The nanobody in this design covers a helical face of HPr, a bacterial phosphocarrier protein from Eubacteriales. The surface is largely hydrophobic, bordered by charged side chains and a neighbouring strand. All structures here are computed, and the binding changes express a model's assessment of each variant's interface, with nothing measured.

HPr target: MKEFTYQIREQNGIHARPAAQLVKEAQKFSSDLTVEKDGRSANLKKLFALMALNVRCGDKVVLSVSGPDEQNAMQSLKTFFQEYL

Starting nanobody: EVQLQASGGGFVQPGGSLRLSCAASGATISNYHTGWFRQAPGKEREFVSAIVTSGREIHYYADSVKGRFTISRDNSKNTVYLQMNSLRAEDTATYYCAWDDNANPYSEYTYWGQGTQVTVSS

Modelled complex:
Amino acid sequence: MKEFTYQIREQNGIHARPAAQLVKEAQKFSSDLTVEKDGRSANLKKLFALMALNVRCGDKVVLSVSGPDEQNAMQSLKTFFQEYL
Amino acid sequence: EVQLQASGGGFVQPGGSLRLSCAASGATISNYHTGWFRQAPGKEREFVSAIVTSGREIHYYADSVKGRFTISRDNSKNTVYLQMNSLRAEDTATYYCAWDDNANPYSEYTYWGQGTQVTVSS
């Protein structure tokens, strides 16, 4: 299991475009990938669940990855968040 | 068993309008996140629009449809709608409605309706 905490810099937060791209990226991996905000969690492979977190600019989120490809999955998530969010 | 019936597709000229409907049985729409995806031949399925609930309704749209498409729902009819205006050839696709259980953020079950074809052509 790996964890990564990140503060969102994107002005519009995790809005529809980056949410769809993030979910598509997450679906490439066999590991369980979750995002948590304020005690609420969402499966990163489920677009509607991610959108329901309503992640905004300035929010802190915790990414959690656990599974057979967790190292590659976490690296991919870190890159995505740092480049687009 | 949750069953979704999508309807309202058809042939329309560029600039025209269509209204898609997705009626559900076996579940109450207000307990679900609901939305629309579309898939053109040879392309991956892509997100179009959603109504999600997190204490209140939040409406989402893909950038390509903002300002032209409006998602809505009627809880008394257990139906979600997609009003599509100013249609373009690039909107041609099979449109699918999808529902996710909002009571379990780790749910792996997404319910899909049968597609309804939208064709925008001169």

Numbering runs sequentially along each chain, without an antibody scheme. Target residues are marked as HPr's, and all others are the nanobody's. Each variant is made from, and compared with, the baseline, meaning the best design so far.

Q: Ser54 in CDR2 hydrogen-bonds to HPr's Arg40 and the backbone of HPr's Ala52. With aspartate in place of Ser54, does predicted binding go down?

A: Yes, and the model cannot settle on a pose. Aspartate might suit the arginine, but it probably cannot replace the hydroxyl as a donor to a backbone carbonyl.

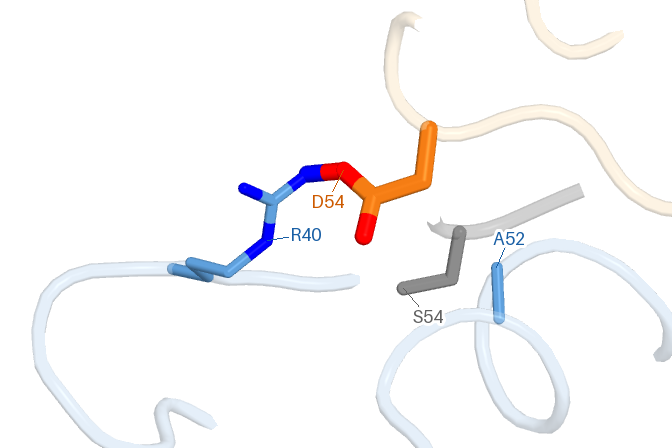
Aspartate in place of Ser54 near HPr's Arg40 and Ala52, with the old side chain gray, the new one orange and target residues blue. These views use one predicted model apiece and draw its polar contacts as dashes; only those that persist from model to model count as bonds in the text.

Q: Ala98 in CDR3 rests against HPr's Phe48. Would you expect proline in place of Ala98 to destabilise the complex?

A: Yes, the modelled complex is destabilised and its arrangement uncertain. Proline lacks a backbone NH and may distort the strand supporting this contact.

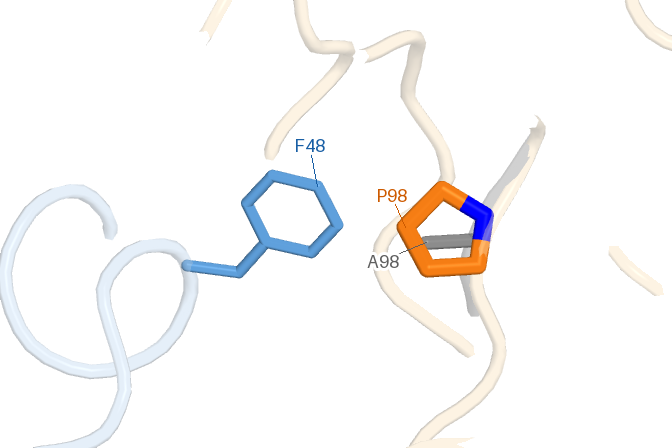
Proline in place of Ala98, overlaid on the baseline pose by HPr's Phe48.

Q: Ile58 in CDR2 lies against HPr's Asn54. Is predicted binding gained or reduced with leucine in place of Ile58?

A: Gained, so this becomes the baseline. Leucine touches the same residue, leaving the gain unexplained, though its different branching may fit more comfortably.

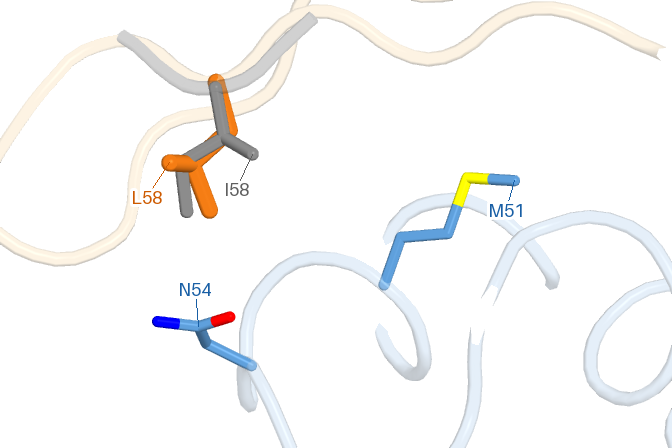
Leucine in place of Ile58 beside HPr's Met51 and Asn54.

Q: His33 in CDR1 contacts HPr's Phe48. Would the nanobody bind better or worse with valine in place of His33?

A: Far worse, the model predicts, and no reliable pose emerges. A short, branched side chain probably cannot reproduce the way histidine's ring meets the phenylalanine.

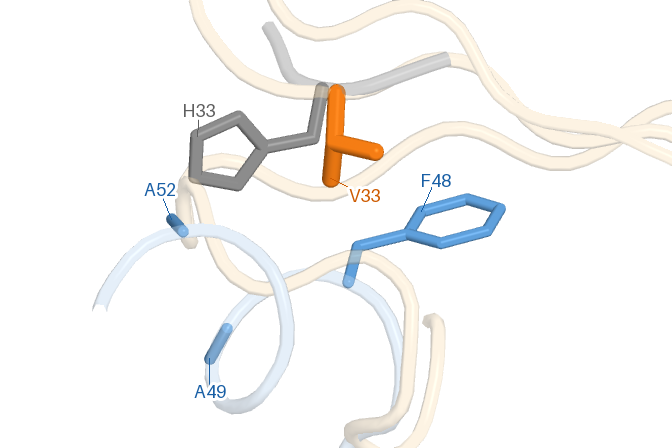
Valine in place of His33, overlaid near HPr's Phe48, Ala49 and Ala52.

Q: In CDR3, Asn104 has no lasting target contact, and Glu108 sits near HPr's similarly charged Asp32. With tyrosine in place of Asn104 and serine in place of Glu108, does predicted binding fall?

A: No, it stays about level, and neither change is kept. Tyr104 finds no steady partner, Ser108 grazes HPr's Lys46, and Asp63 gains a salt bridge to HPr's Arg17. Removing a possible repulsion apparently achieves little here.

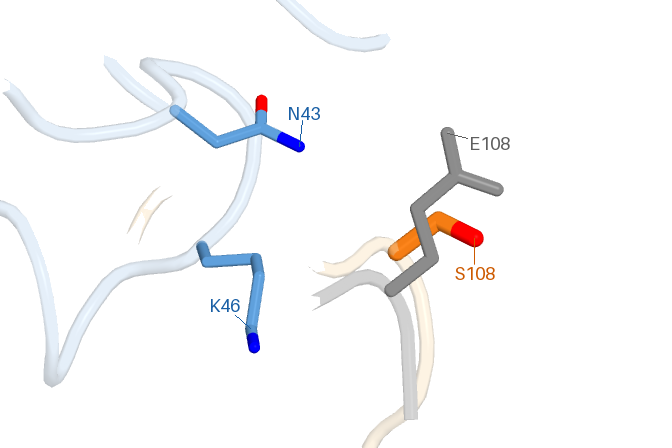
Serine in place of Glu108 near HPr's Asn43 and Lys46.

Q: Return to His33, against HPr's Phe48. Would you expect asparagine in place of His33 to destabilise the complex?

A: Yes, severely in the prediction, which yields no dependable pose. Neither a small polar nor a small hydrophobic replacement serves, suggesting that the ring's size and shape matter.

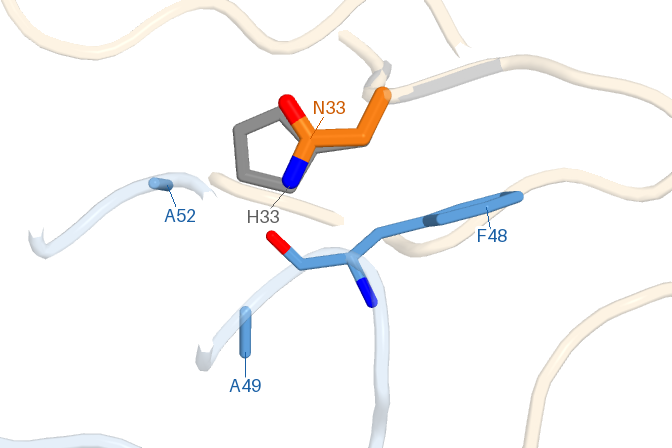
Asparagine in place of His33, overlaid near HPr's Phe48, Ala49 and Ala52.

Q: The nanobody's Arg56, in CDR2, holds no steady contact in the baseline. Is predicted binding gained or reduced with glycine in place of Arg56?

A: Neither, it is essentially unchanged, and the baseline stands. Glycine makes no lasting contact either, so this side chain seems to contribute little.

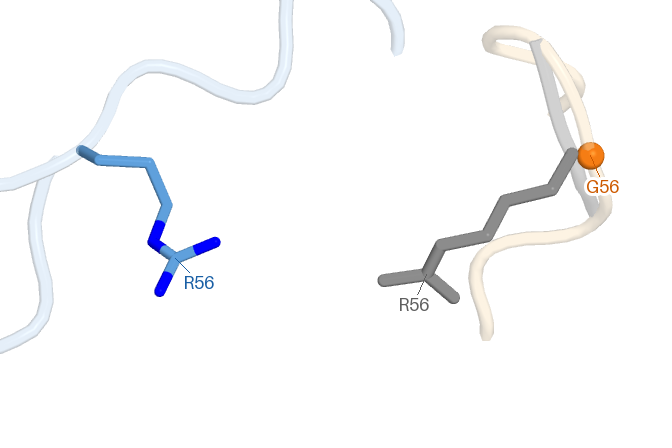
Glycine in place of the nanobody's Arg56, near HPr's own Arg56.

Q: Ala50 and Val52 in CDR2 touch HPr's Phe48, and Val52 also meets HPr's Met51 and Ala52. Ser107 brushes HPr's Lys46, while Glu108 neighbours HPr's Asp32. Is binding better or worse with valine in place of Ala50, tyrosine in place of Val52, and aspartate in place of both Ser107 and Glu108?

A: Worse, by prediction, with the pose unresolved. The larger CDR2 residues may crowd the hydrophobic patch, but no single change can be blamed.

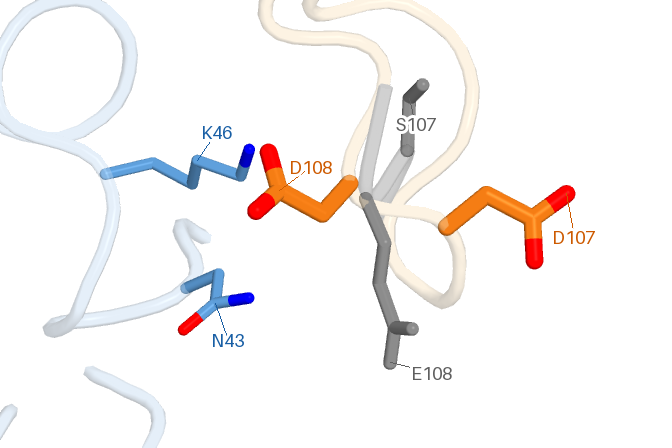
Aspartates in place of Ser107 and Glu108, overlaid near HPr's Asn43 and Lys46.

Q: Gly35 in CDR1 only grazes HPr's Phe48. With histidine in place of Gly35, does predicted binding go down?

A: Yes, sharply, and the model loses confidence in the pose. Glycine's lack of a side chain may leave room that the phenylalanine needs.

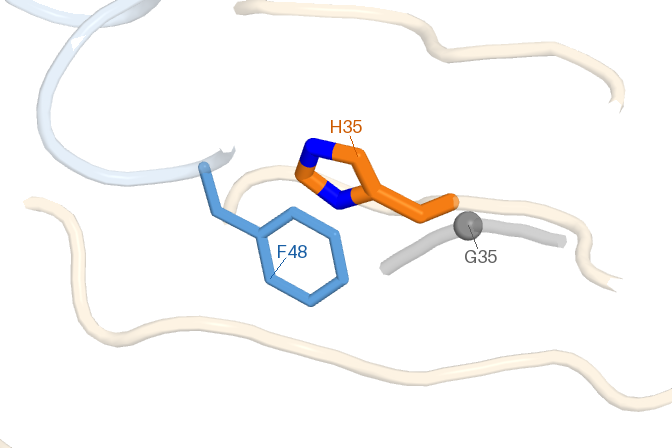
Histidine in place of Gly35 beside HPr's Phe48.

Q: Asn31 in CDR1 has no regular partner. In CDR3, Tyr106 touches and hydrogen-bonds to HPr's Ser41, Glu108 lies near HPr's Asp32, and Thr110 skims HPr's Lys46. Would aspartate in place of Asn31, leucine in place of Tyr106, serine in place of Glu108 and isoleucine in place of Thr110 destabilise the complex?

A: No, it is predicted to be stabilised, and all four enter the baseline. Leu106 lies against HPr's Ser41 and Ala42 and makes a backbone hydrogen bond to HPr's Asn43. Ile110 packs against HPr's Lys46, Ser108 makes only glancing contacts, and Asp31 stays unengaged. Ser107 gains a hydrogen bond to that lysine and Asp63 pairs with HPr's Arg17, while Ser54 loses its bond to HPr's Arg40. CDR3 plausibly seats better, though the credit cannot be divided.

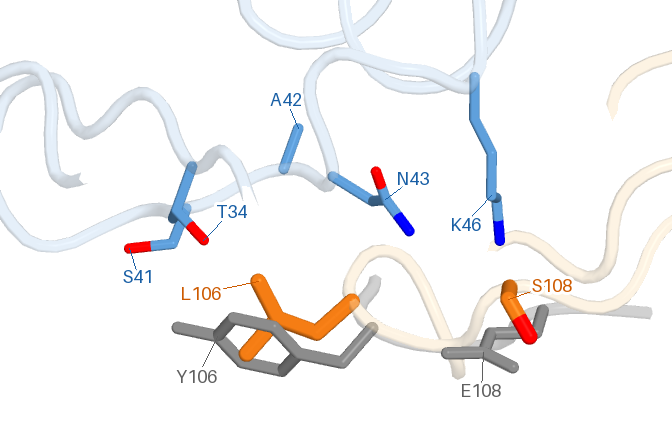
Leucine in place of Tyr106 and serine in place of Glu108, near HPr's Ser41, Ala42, Asn43 and Lys46.

Q: Asp100 in CDR3 forms a salt bridge with HPr's Lys46 and touches HPr's Phe48. Is predicted binding gained or reduced with valine in place of Asp100?

A: Greatly reduced, with no trustworthy pose. Valine offers hydrophobic surface but probably leaves the lysine's charge without its partner.

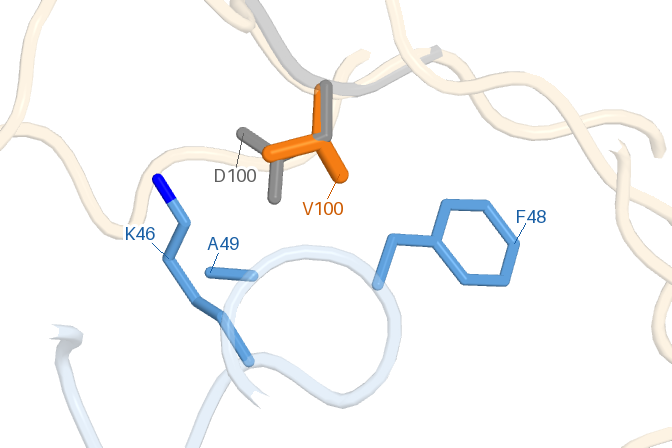
Valine in place of Asp100, overlaid near HPr's Lys46 and Phe48.

Q: Ser54 hydrogen-bonds to the backbone of HPr's Ala52. Ser107 bonds through its backbone to HPr's Asn43 and Lys46, and makes a further bond to that lysine. Would binding be better or worse with isoleucine in place of both Ser54 and Ser107?

A: Much worse in the model, which cannot place the nanobody reliably. Either isoleucine could be too bulky for such close approaches, and both remove a hydroxyl.

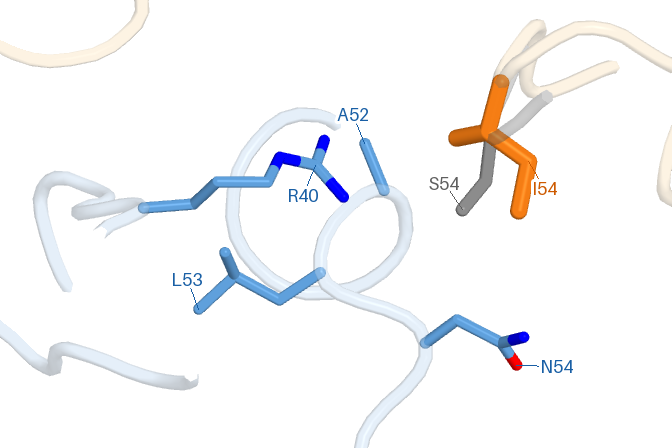
Isoleucine in place of Ser54 near HPr's Arg40, Ala52 and Asn54.

Q: Asn102 in CDR3 makes no consistent contact with HPr. With leucine in place of Asn102, does predicted binding drop?

A: No, it rises, and the change is carried forward. Leucine has no steady partner either. Elsewhere, Arg45 gains a backbone hydrogen bond to HPr's Lys24, and His33 loses contact with HPr's Ala52. The benefit may be indirect, perhaps through loop shape.

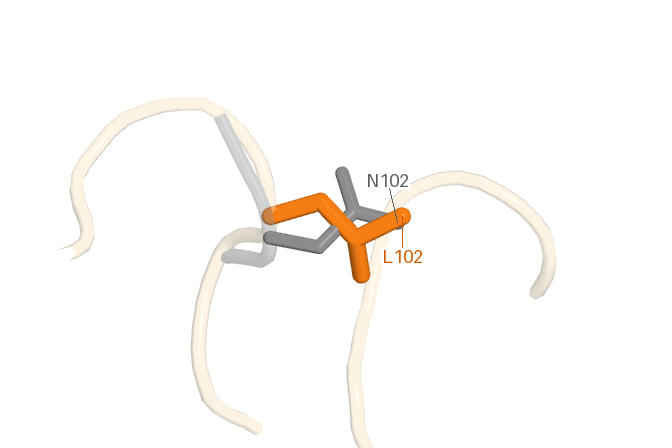
Leucine in place of Asn102, with no target residue close enough to draw.

Q: Val52 and Ser54 meet the helix carrying HPr's Ala52, Leu58 touches HPr's Asn54, and Leu106 lies along HPr's strand at Ser41 to Asn43. Would isoleucine in place of Val52, aspartate in place of Ser54, lysine in place of Leu58 and tyrosine in place of Leu106 destabilise the complex?

A: Yes, the predicted loss is large and the pose uncertain. Asp54 was unfavourable alone, making it a suspect, but the others may contribute.

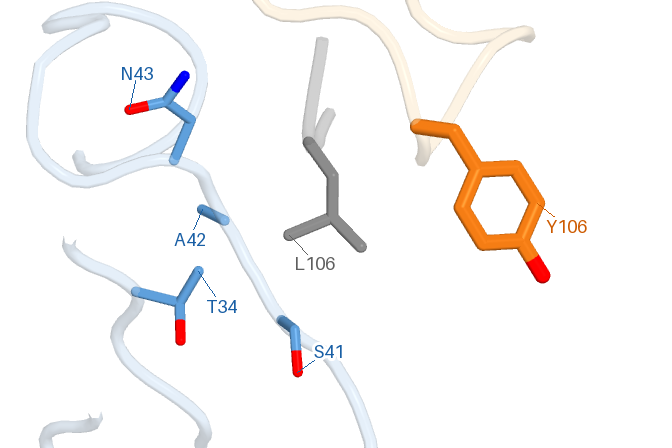
Tyrosine in place of Leu106, overlaid near HPr's Thr34, Ser41, Ala42 and Asn43.

Q: Asn104 now makes a backbone hydrogen bond to HPr's Lys46, and Ser107 still bonds to HPr's Asn43 and Lys46. Is predicted binding gained or reduced with tyrosine in place of Asn104 and alanine in place of Ser107?

A: Gained, and both join the baseline. The backbone bonds survive, so the serine's hydroxyl appears dispensable. The nanobody's Arg56 also no longer sits near HPr's Arg56, possibly easing repulsion. Tyr104 appeared earlier in a neutral pair, so the gain may depend on Ala107 or on the altered loop.

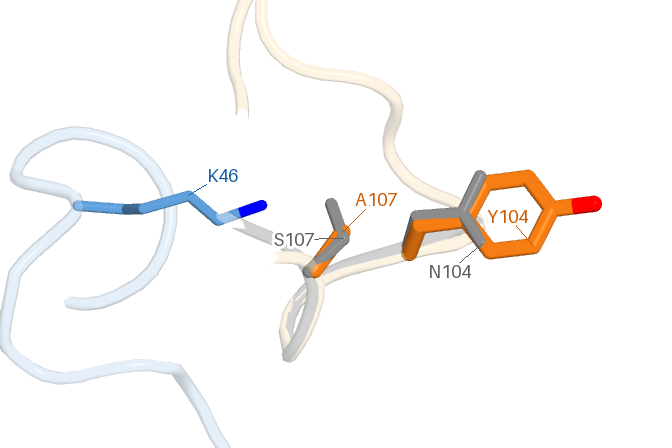
Tyrosine in place of Asn104 and alanine in place of Ser107, near HPr's Lys46.

Q: Gly35 just reaches HPr's Phe48, and Ser108 just reaches HPr's Asn43. Would binding be better or worse with serine in place of Gly35 and isoleucine in place of Ser108?

A: Far worse, as computed, and without a settled pose. Even serine may overfill position 35, although Ile108 could equally be responsible.

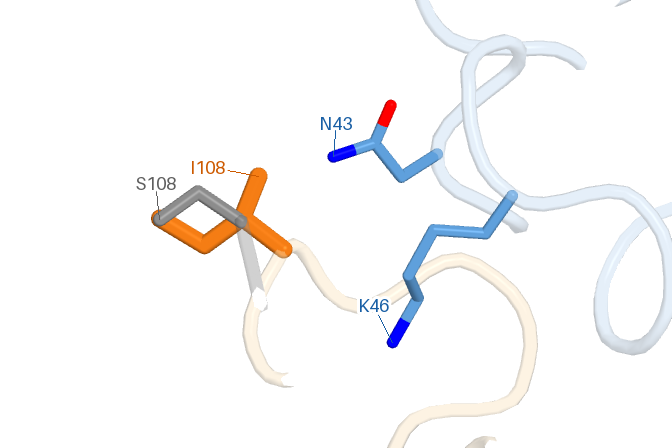
Isoleucine in place of Ser108, overlaid near HPr's Asn43 and Lys46.

Q: Asp100 pairs with HPr's Lys46, while Pro105 shares a backbone-to-backbone hydrogen bond with HPr's Asn43. With arginine in place of Asp100 and glutamate in place of Pro105, does predicted binding go down?

A: Yes, steeply, leaving no credible pose. Arginine would face a like charge, and losing proline may loosen the loop; the two effects cannot be separated.

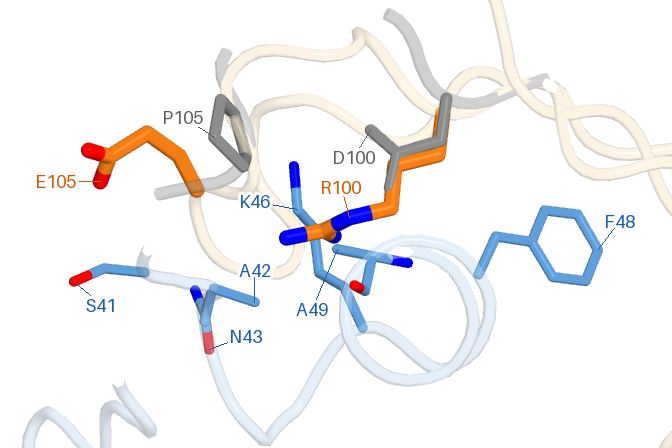
Arginine in place of Asp100 and glutamate in place of Pro105, overlaid near HPr's Asn43, Lys46 and Phe48.

Q: Consider Gly35 again, at the edge of HPr's Phe48. Would you expect leucine in place of Gly35 to destabilise the complex?

A: Yes, the model predicts strong destabilisation and finds no firm pose. Leucine suits a phenylalanine chemically, so lack of space is the likelier problem, as with histidine.

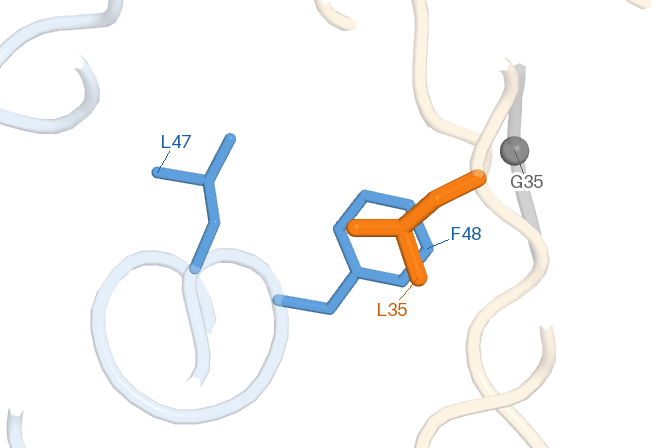
Leucine in place of Gly35, overlaid near HPr's Leu47 and Phe48.

Q: Tyr104 hydrogen-bonds to HPr's Lys46 through its backbone. Is predicted binding gained or reduced with tryptophan in place of Tyr104?

A: Greatly reduced. The backbone bond remains, but Asp100 stops packing against that lysine. The larger ring may disturb the loop, though these contacts hardly explain so large a loss.

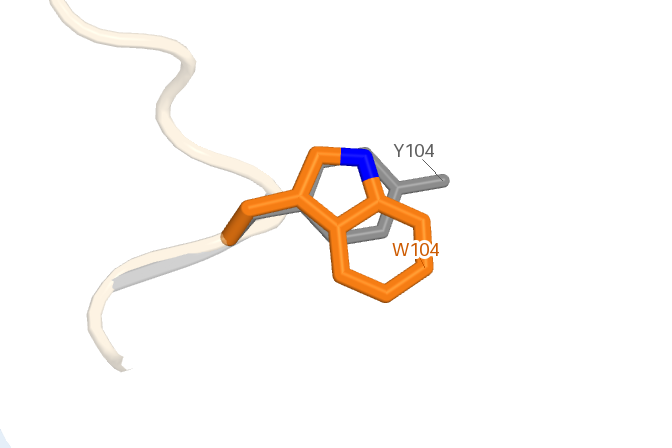
Tryptophan in place of Tyr104, with no target residue close enough to draw.

The best design overall carries Asp31, Leu58, Leu102, Tyr104, Leu106, Ala107, Ser108 and Ile110. It is predicted to bind far better than the start, with a confidently modelled interface.

Final nanobody: EVQLQASGGGFVQPGGSLRLSCAASGATISDYHTGWFRQAPGKEREFVSAIVTSGRELHYYADSVKGRFTISRDNSKNTVYLQMNSLRAEDTATYYCAWDDLAYPLASYIYWGQGTQVTVSS

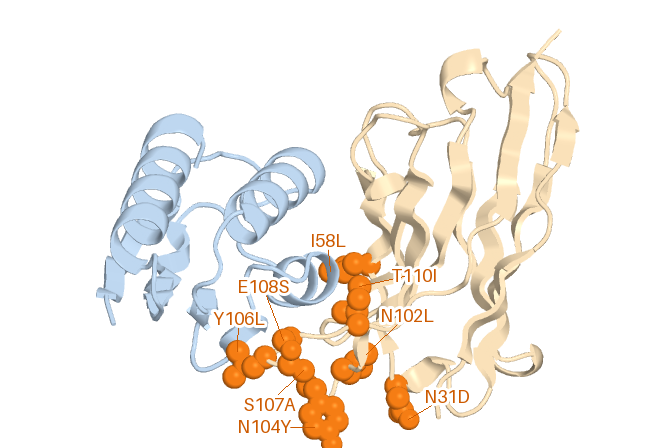
The final complex, with HPr pale blue, the nanobody pale orange and side chains that differ from the start as orange spheres.

What does this target want? The predictions favour a close-fitting pocket around HPr's Phe48, with the rings of His33, Phe37 and Phe47, compact Ala50, Val52 and Ala98, and no side chain at position 35. Phe47, Val52 and Tyr60 cover HPr's Met51, and Ser54 offers a small hydroxyl to the backbone of HPr's Ala52. Framework Glu44 pairs with HPr's Lys24, although the framework contacts are never varied.

HPr's Lys46 favours an acidic partner at position 100, with Ile110 packed alongside. Residues 104 to 107 hold HPr's Asn43 and Lys46 through backbone hydrogen bonds, and the preferred loop has tyrosine, proline, leucine and alanine there, with the leucine lying on HPr's strand.

The predictions argue against filling position 35, shrinking His33, removing the charge of Asp100, or introducing aspartate at 54, proline at 98 or tryptophan at 104. They favour preserving the pocket and refining the loops around it.